A binder at this site on deoxycytidine triphosphate deaminase from Gammaproteobacteria has to satisfy opposite charges, several amides and a few hydrophobic side chains, all spread over neighboring helices and loops.

Target sequence: MKELDTQTRTELEAAAFRRLLAHLDTHKEVQNIDLMILADFCRNCLSKWMVAAAEERAVPLDYEAAREYVYGMPYNEWKTRYQQPATAEQQAAFEARQAAKREAAQIQGVS

Starting nanobody: EVQLLESGGGEVQPGGSLRLSCAASGFTVSSYFMSWYRQAPGKQREWVSTIYSSGSTTYAESVKGRFTISRDNAKNTLYLQMSSLRAEDTAVYYCATTLFDYDDPDKDADEYWGQGTLVTVKP

Folding the sequences together gives this model.
Amino acid sequence: MKELDTQTRTELEAAAFRRLLAHLDTHKEVQNIDLMILADFCRNCLSKWMVAAAEERAVPLDYEAAREYVYGMPYNEWKTRYQQPATAEQQAAFEARQAAKREAAQIQGVS
Amino acid sequence: EVQLLESGGGEVQPGGSLRLSCAASGFTVSSYFMSWYRQAPGKQREWVSTIYSSGSTTYAESVKGRFTISRDNAKNTLYLQMSSLRAEDTAVYYCATTLFDYDDPDKDADEYWGQGTLVTVKP
Repeated sequence: MKELDTQTRTELEAAAFRRLLAHLDTHKEVQNIDLMILADFCRNCLSKWMVAAAEERAVPLDYEAAREYVYGMPYNEWKTRYQQPATAEQQAAFEARQAAKREAAQIQGVS
Repeated sequence: EVQLLESGGGEVQPGGSLRLSCAASGFTVSSYFMSWYRQAPGKQREWVSTIYSSGSTTYAESVKGRFTISRDNAKNTLYLQMSSLRAEDTAVYYCATTLFDYDDPDKDADEYWGQGTLVTVKP
């Protein structure tokens, strides 16, 4: 990896990202809240990362366009077809993760 | 346009009470997670309390049993009822949201903050 030229490395990274999106697309039953519970990111996060990268480069890319790319369809369509309301168990698991994150960020009991 | 406007701060004696208000516009308060933060002079901003869209509430240990977060959906307003106030509660209090909900999460969502309201607990 380190010896690859910049263009080749960028192309490999883009190919891997496209594969990641295709893989997520075969797992639409996995809700964004599940990803947030497990790994603190979701499909919306990927969309925001694209928008941030575009902004750094002065490229116009709005969030809805980025979401359409990540989801493979307009986001409102994806929500209607595949998004499920969070269960009480998912809500509790997410709240517990947020509480743990706040404890770590506040540096209470640093030792 | 999302806007948050805090009010209700002021001076109070130790052991006293205040209710802070946060009038929200541009979104529905009950649809999203809403939080209070505070910043004392010379210190980092710290989390105080969150009310989740479910209505579930959580508090920093330093305020548990003394502060109550609530909302009035008809007025689209967030509240912080503060009781048994202490000198260490002196701070500027902010309401905040990232428009986050369980069903539509976004870790890197934009942060929206009010301008803050000052609470001073006299020594």

All structures and binding outcomes here are computed predictions, and none comes from an experiment. Residues are numbered sequentially along each chain, not by an antibody scheme.

Round 1 makes the swap Thr50Glu in CDR2, where the threonine only grazes target Arg102. Predicted affinity rises, and the variant becomes the current lead. Glu50 forms a salt bridge with that arginine, the likely source of the gain, while binder Tyr52 adds contact with target Gln98.

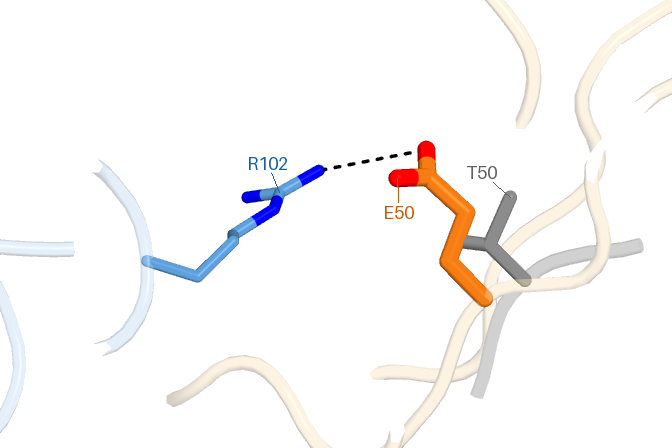
Thr50Glu beside target Arg102, with the old side chain gray, the new one orange and target residues blue. In every panel, a dashed line is a polar contact in that particular model; some don't hold up in repeat predictions, and the text doesn't count them.

Round 2 puts aromatics into CDR3 with Asp104Tyr and Asp108Phe. Asp104 hydrogen-bonds to target Asn44 and Tyr75, while Asp108 brushes target Lys48 and Trp49. The pair ranks worse than the current lead. Tyr104 now rests against target Lys79 and Phe108 against Lys48, packing that probably fails to repay the lost hydrogen bonds.

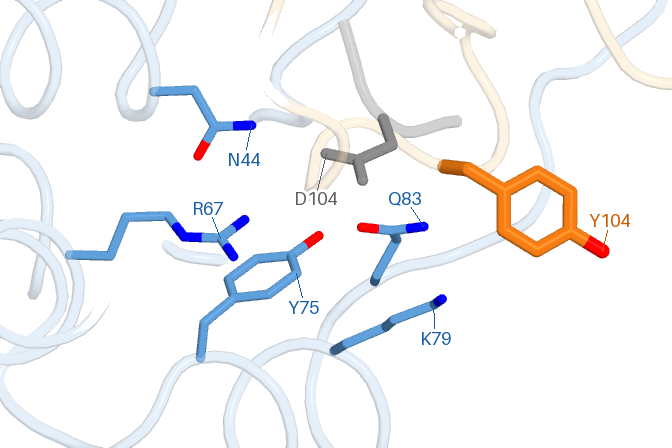
Asp104Tyr with target Asn44, Tyr75 and Lys79.

Round 3 combines Ser54His in CDR2 with Asp103Thr and Ala109Ile in CDR3. Ser54 hydrogen-bonds to target Glu95, Asp103 holds the target loop at Gln83, Pro85 and Ala86, and Ala109 skims target Lys48. The set is predicted to be severely damaging. No reliable bound arrangement emerges, so contacts cannot identify the cause.

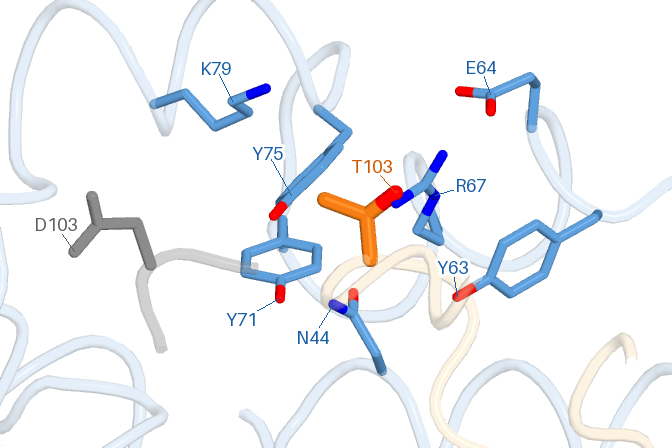
Asp103Thr overlaid on the lead's pose, near target Tyr63, Arg67 and Tyr75.

Round 4 tries Thr58Trp, at a CDR2 position just within reach of target Ala99. Predicted affinity is essentially unchanged, and the lead stands. The indole lies against Ala99, but contacts elsewhere are both gained and lost, which may cancel out.

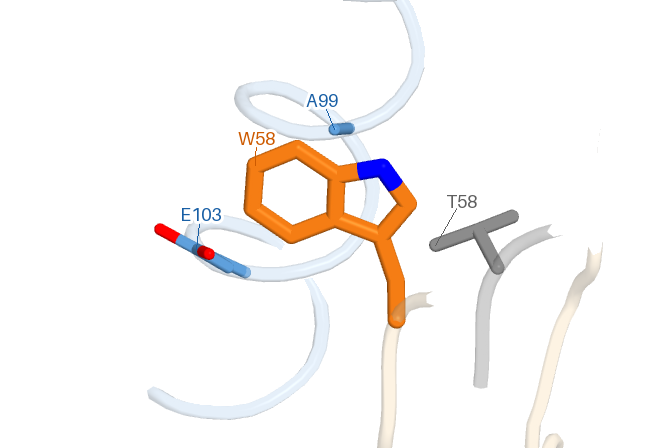
Thr58Trp with target Ala99 and Glu103.

Round 5 pairs Tyr52Leu in CDR2 with Glu111Lys in CDR3. The tyrosine lies against target Glu95 and Gln98, whereas the glutamate has no lasting partner. Predicted affinity falls steeply. The binder cannot be placed with confidence; losing the ring's packing is a possible cause, but neither swap is tested alone.

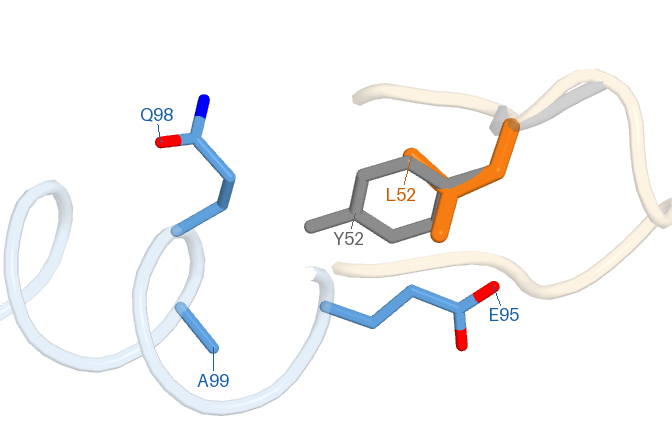
Tyr52Leu overlaid on the lead's pose, near target Glu95, Gln98 and Ala99.

In round 6, Tyr52Asn removes the same ring, and Asp104Gly removes the carboxylate bonded to target Asn44 and Tyr75. This variant ranks far worse. It has no dependable pose, perhaps because CDR2 and CDR3 lose support together while glycine loosens the latter loop.

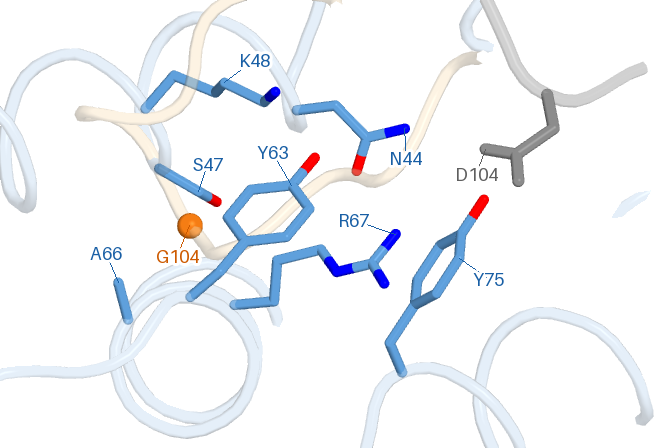
Asp104Gly overlaid on the lead's pose, near target Asn44, Lys48 and Tyr75.

Round 7 brings Phe33Pro in CDR1 and Ser56Arg in CDR2. Phe33 leans on target Phe94, and Ser56 hydrogen-bonds to target Glu95. The swaps are predicted to be tolerated, with no clear gain, and are not kept. Pro33 makes no persistent contact, but Arg56 lies along target Glu95 and Ala96, and binder Ser53 gains a bond to Glu95, which may compensate.

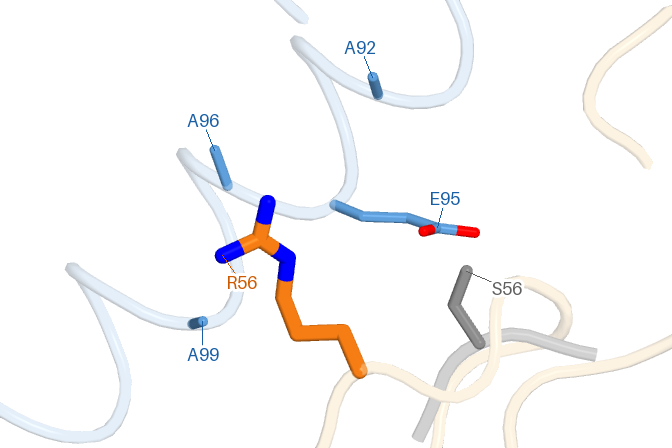
Ser56Arg with target Glu95 and Ala96.

Round 8 trims CDR3 aromatics with Phe100Leu and Tyr102Phe. Phe100 touches target Met36 and Phe94; Tyr102 nestles among target Ala86, Gln91, Phe94 and Glu95, hydrogen-bonding to the last. The variant ranks about level with the lead, which stays. Leu100 loses steady contact, while Phe102 keeps most of its neighbors and adds target Ile33. Neither the ring at 100 nor the hydroxyl at 102 seems essential here.

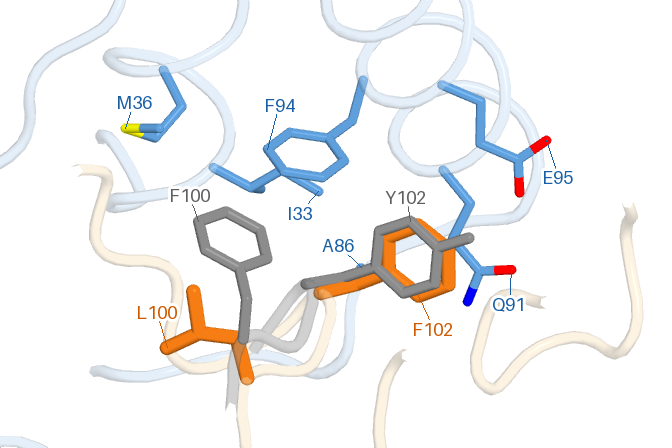
Tyr102Phe and Phe100Leu with target Ile33, Met36, Phe94 and Glu95.

Round 9 tests Tyr52Lys alone, replacing the ring that covers target Glu95 and Gln98. It is predicted to diminish binding sharply. No trustworthy complex results, suggesting that in this lead a flexible cation cannot replace the ring, even beside an acid.

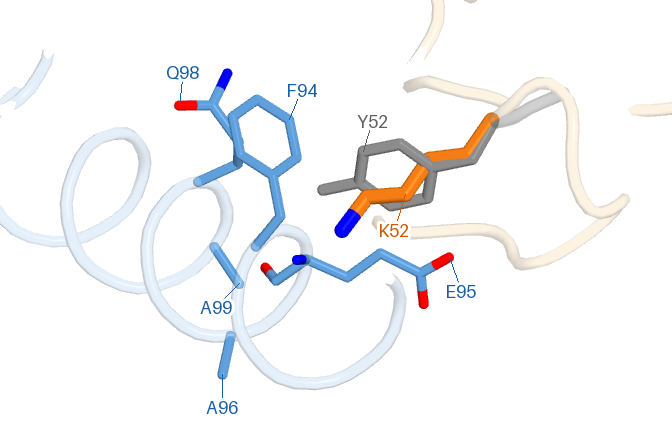
Tyr52Lys overlaid on the lead's pose, near target Glu95 and Gln98.

Round 10 joins Ser35Arg in CDR1 to Tyr102Trp and Asp108Glu. Ser35 grazes target Arg102, binder Tyr102 sits against target Phe94 and Glu95, and Asp108 brushes target Lys48. The combination is expected to reduce affinity. The pose shifts, with Trp102 still packed and Glu108 lacking a steady partner. Arg35 lands near target Arg102, so charge repulsion plausibly contributes.

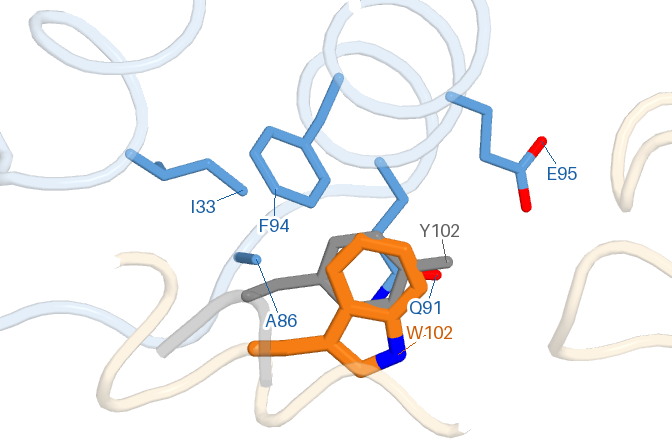
Tyr102Trp with target Ile33, Gln91, Phe94 and Glu95.

Round 11 makes Phe33Met, Glu50Thr and Tyr52Leu. These replace, respectively, the ring on target Phe94, the salt bridge to target Arg102 and the ring on target Glu95 and Gln98. Together they are predicted to be advantageous, and this becomes the current lead. Met33 stretches over target Glu95, Gln98 and Ala99, its backbone bonding to Glu95. Leu52 also touches Glu95, and Thr50 has no steady contact, but binder Ser35 now bonds to target Arg102. Leucine fares differently than in round 5, possibly because methionine takes over the packing on Gln98, though no swap is isolated.

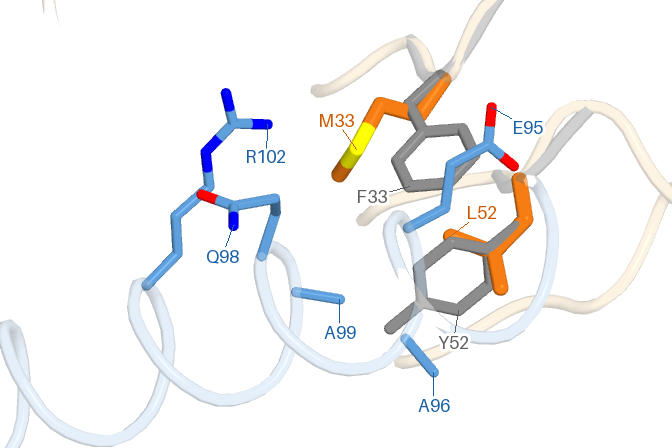
Phe33Met and Tyr52Leu near target Glu95, Gln98 and Ala99, with the old binder overlaid on the new pose.

Round 12 introduces Ser53Lys in CDR2, where the serine hydrogen-bonds to target Gln91 and Glu95. Predicted affinity falls a long way. Lys53 keeps the Gln91 bond and a backbone bond to Glu95, but the side-chain bond to Glu95 disappears, as does binder Ser31's bond to Gln91. A short hydroxyl probably fits this network better than a long amine.

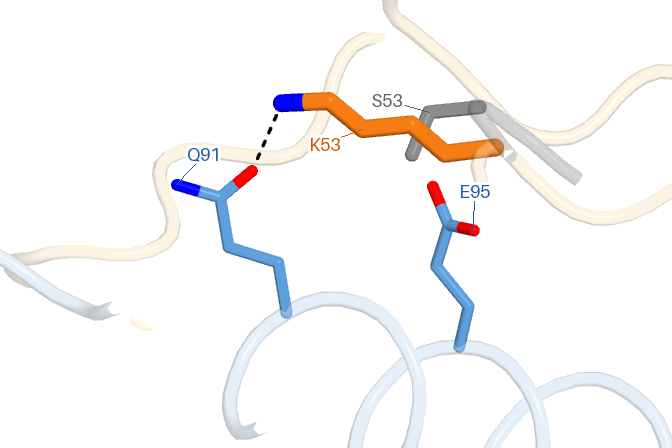
Ser53Lys with target Gln91 and Glu95.

Round 13 applies Thr58Glu, Phe100Met and Lys107Ala. Thr58 skims target Ala99, and Phe100 rests on target Phe94 and Gln98. Lys107, in CDR3, forms a salt bridge with target Asp40 and lies along target Met36 and Cys45. The result ranks far worse. The binder docks differently, with Glu58 on target Gln91, Met100 scarcely reaching Phe94 and Ala107 against Asp40. The missing salt bridge may matter, but any of the swaps could contribute.

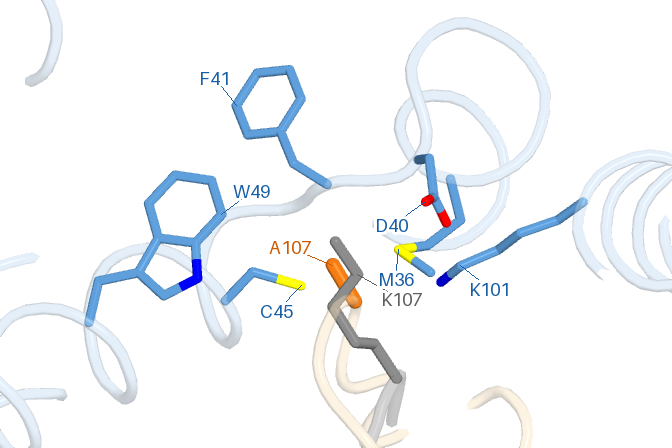
Lys107Ala with target Met36, Asp40 and Cys45.

Round 14 makes CDR3 less acidic through Asp103Asn and Glu111Lys. Asp103 touches target Pro85 and bonds to the backbone of target Ala86, while Glu111 has no regular partner. The pair is predicted to boost binding and joins the current lead. Asn103 keeps the same contacts, and binder Thr50 gains a bond to target Arg102, although Lys111 brings a like charge near that arginine. The contacts do not clearly explain the gain.

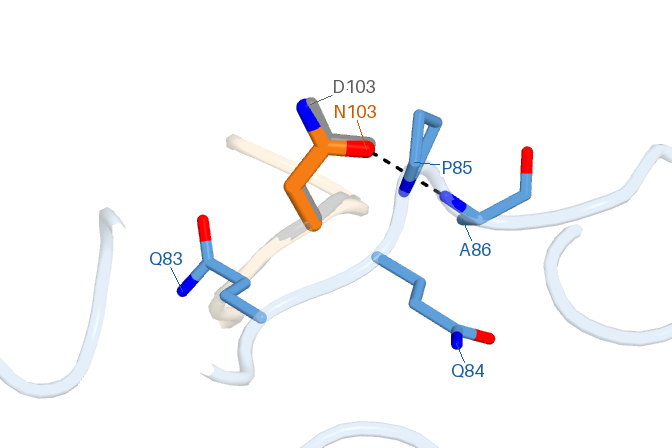
Asp103Asn with target Gln83, Gln84, Pro85 and Ala86.

Round 15 places histidines in CDR2 with Leu52His and Ser54His. Leu52 presses on target Glu95, which Ser54 now hardly reaches. The swaps are expected to reduce affinity greatly. His52 bonds to Glu95 and His54 to target Gln91, yet binder Ser31, Met33 and Ser35 all lose contacts. The new rings may win their bonds at the expense of CDR1.

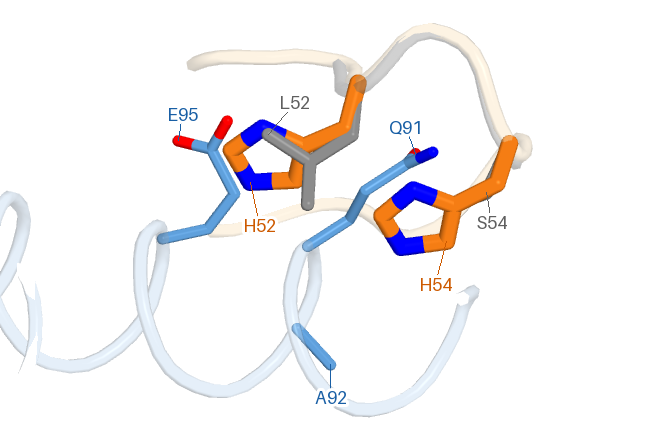
Leu52His and Ser54His near target Gln91, Ala92 and Glu95, with the old binder overlaid on the new pose.

Round 16 couples Asn103Asp with Lys107Ala. Asn103 meets target Pro85 and Ala86, and Lys107 engages target Met36 and Asp40. This ranks worse, so the lead is retained. Asp103 preserves the loop contacts, but Ala107 only grazes its surroundings, and binder Ser35 and Thr50 release target Arg102. As in round 13, losing the lysine's salt bridge is a plausible but unisolated cause.

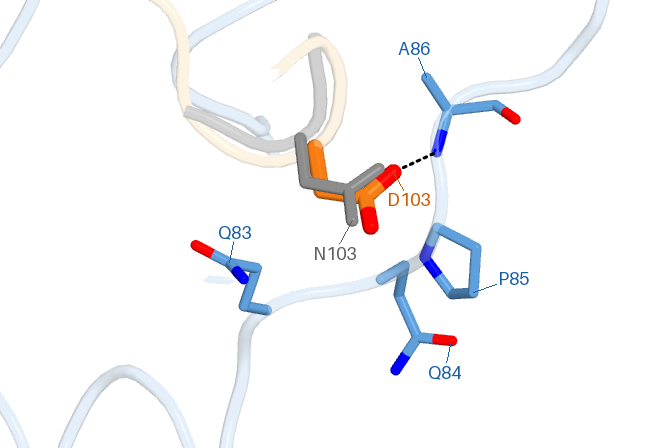
Asn103Asp with target Gln83, Gln84, Pro85 and Ala86.

The best design overall comes from round 14. It carries Phe33Met, Tyr52Leu, Asp103Asn and Glu111Lys, and ranks far better than the start.

Final sequence: EVQLLESGGGEVQPGGSLRLSCAASGFTVSSYMMSWYRQAPGKQREWVSTILSSGSTTYAESVKGRFTISRDNAKNTLYLQMSSLRAEDTAVYYCATTLFDYNDPDKDADKYWGQGTLVTVKP

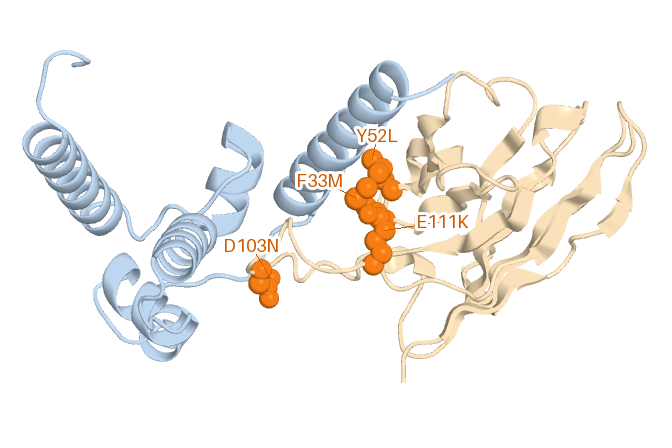
The final complex, with the target pale blue, the binder pale orange and side chains that differ from the start as orange spheres.

The predictions favor a binder that covers the target helix from Gln91 to Gln98 with hydrophobic side chains and small hydrogen-bonding groups. Binder Met33, Leu52, Phe100 and an aromatic at 102 supply the packing, with serine preferred over lysine at 53. Target Arg102 accepts either a glutamate at binder position 50 or hydroxyls from binder Ser35, Tyr37 and Thr50, with framework Trp47 alongside. In CDR3, the favored pattern is Asn103 against the target's Ala86 backbone, Asp104 bonded to target Asn44 and Tyr75, Pro105 on target Ile33 and Met36, aspartates at 106 and 108 facing target Lys48, and Lys107 paired with target Asp40.

The predictions disfavor lysine at binder position 52, as well as combinations that put histidines at 52 and 54, add arginine at 35, or remove Asp104 or Lys107. They also depend on context: Tyr52Leu with Glu111Lys is predicted to be severely damaging in an early lead, yet both belong to the best design, so position 52 is best chosen together with its neighbors at 33 and 50.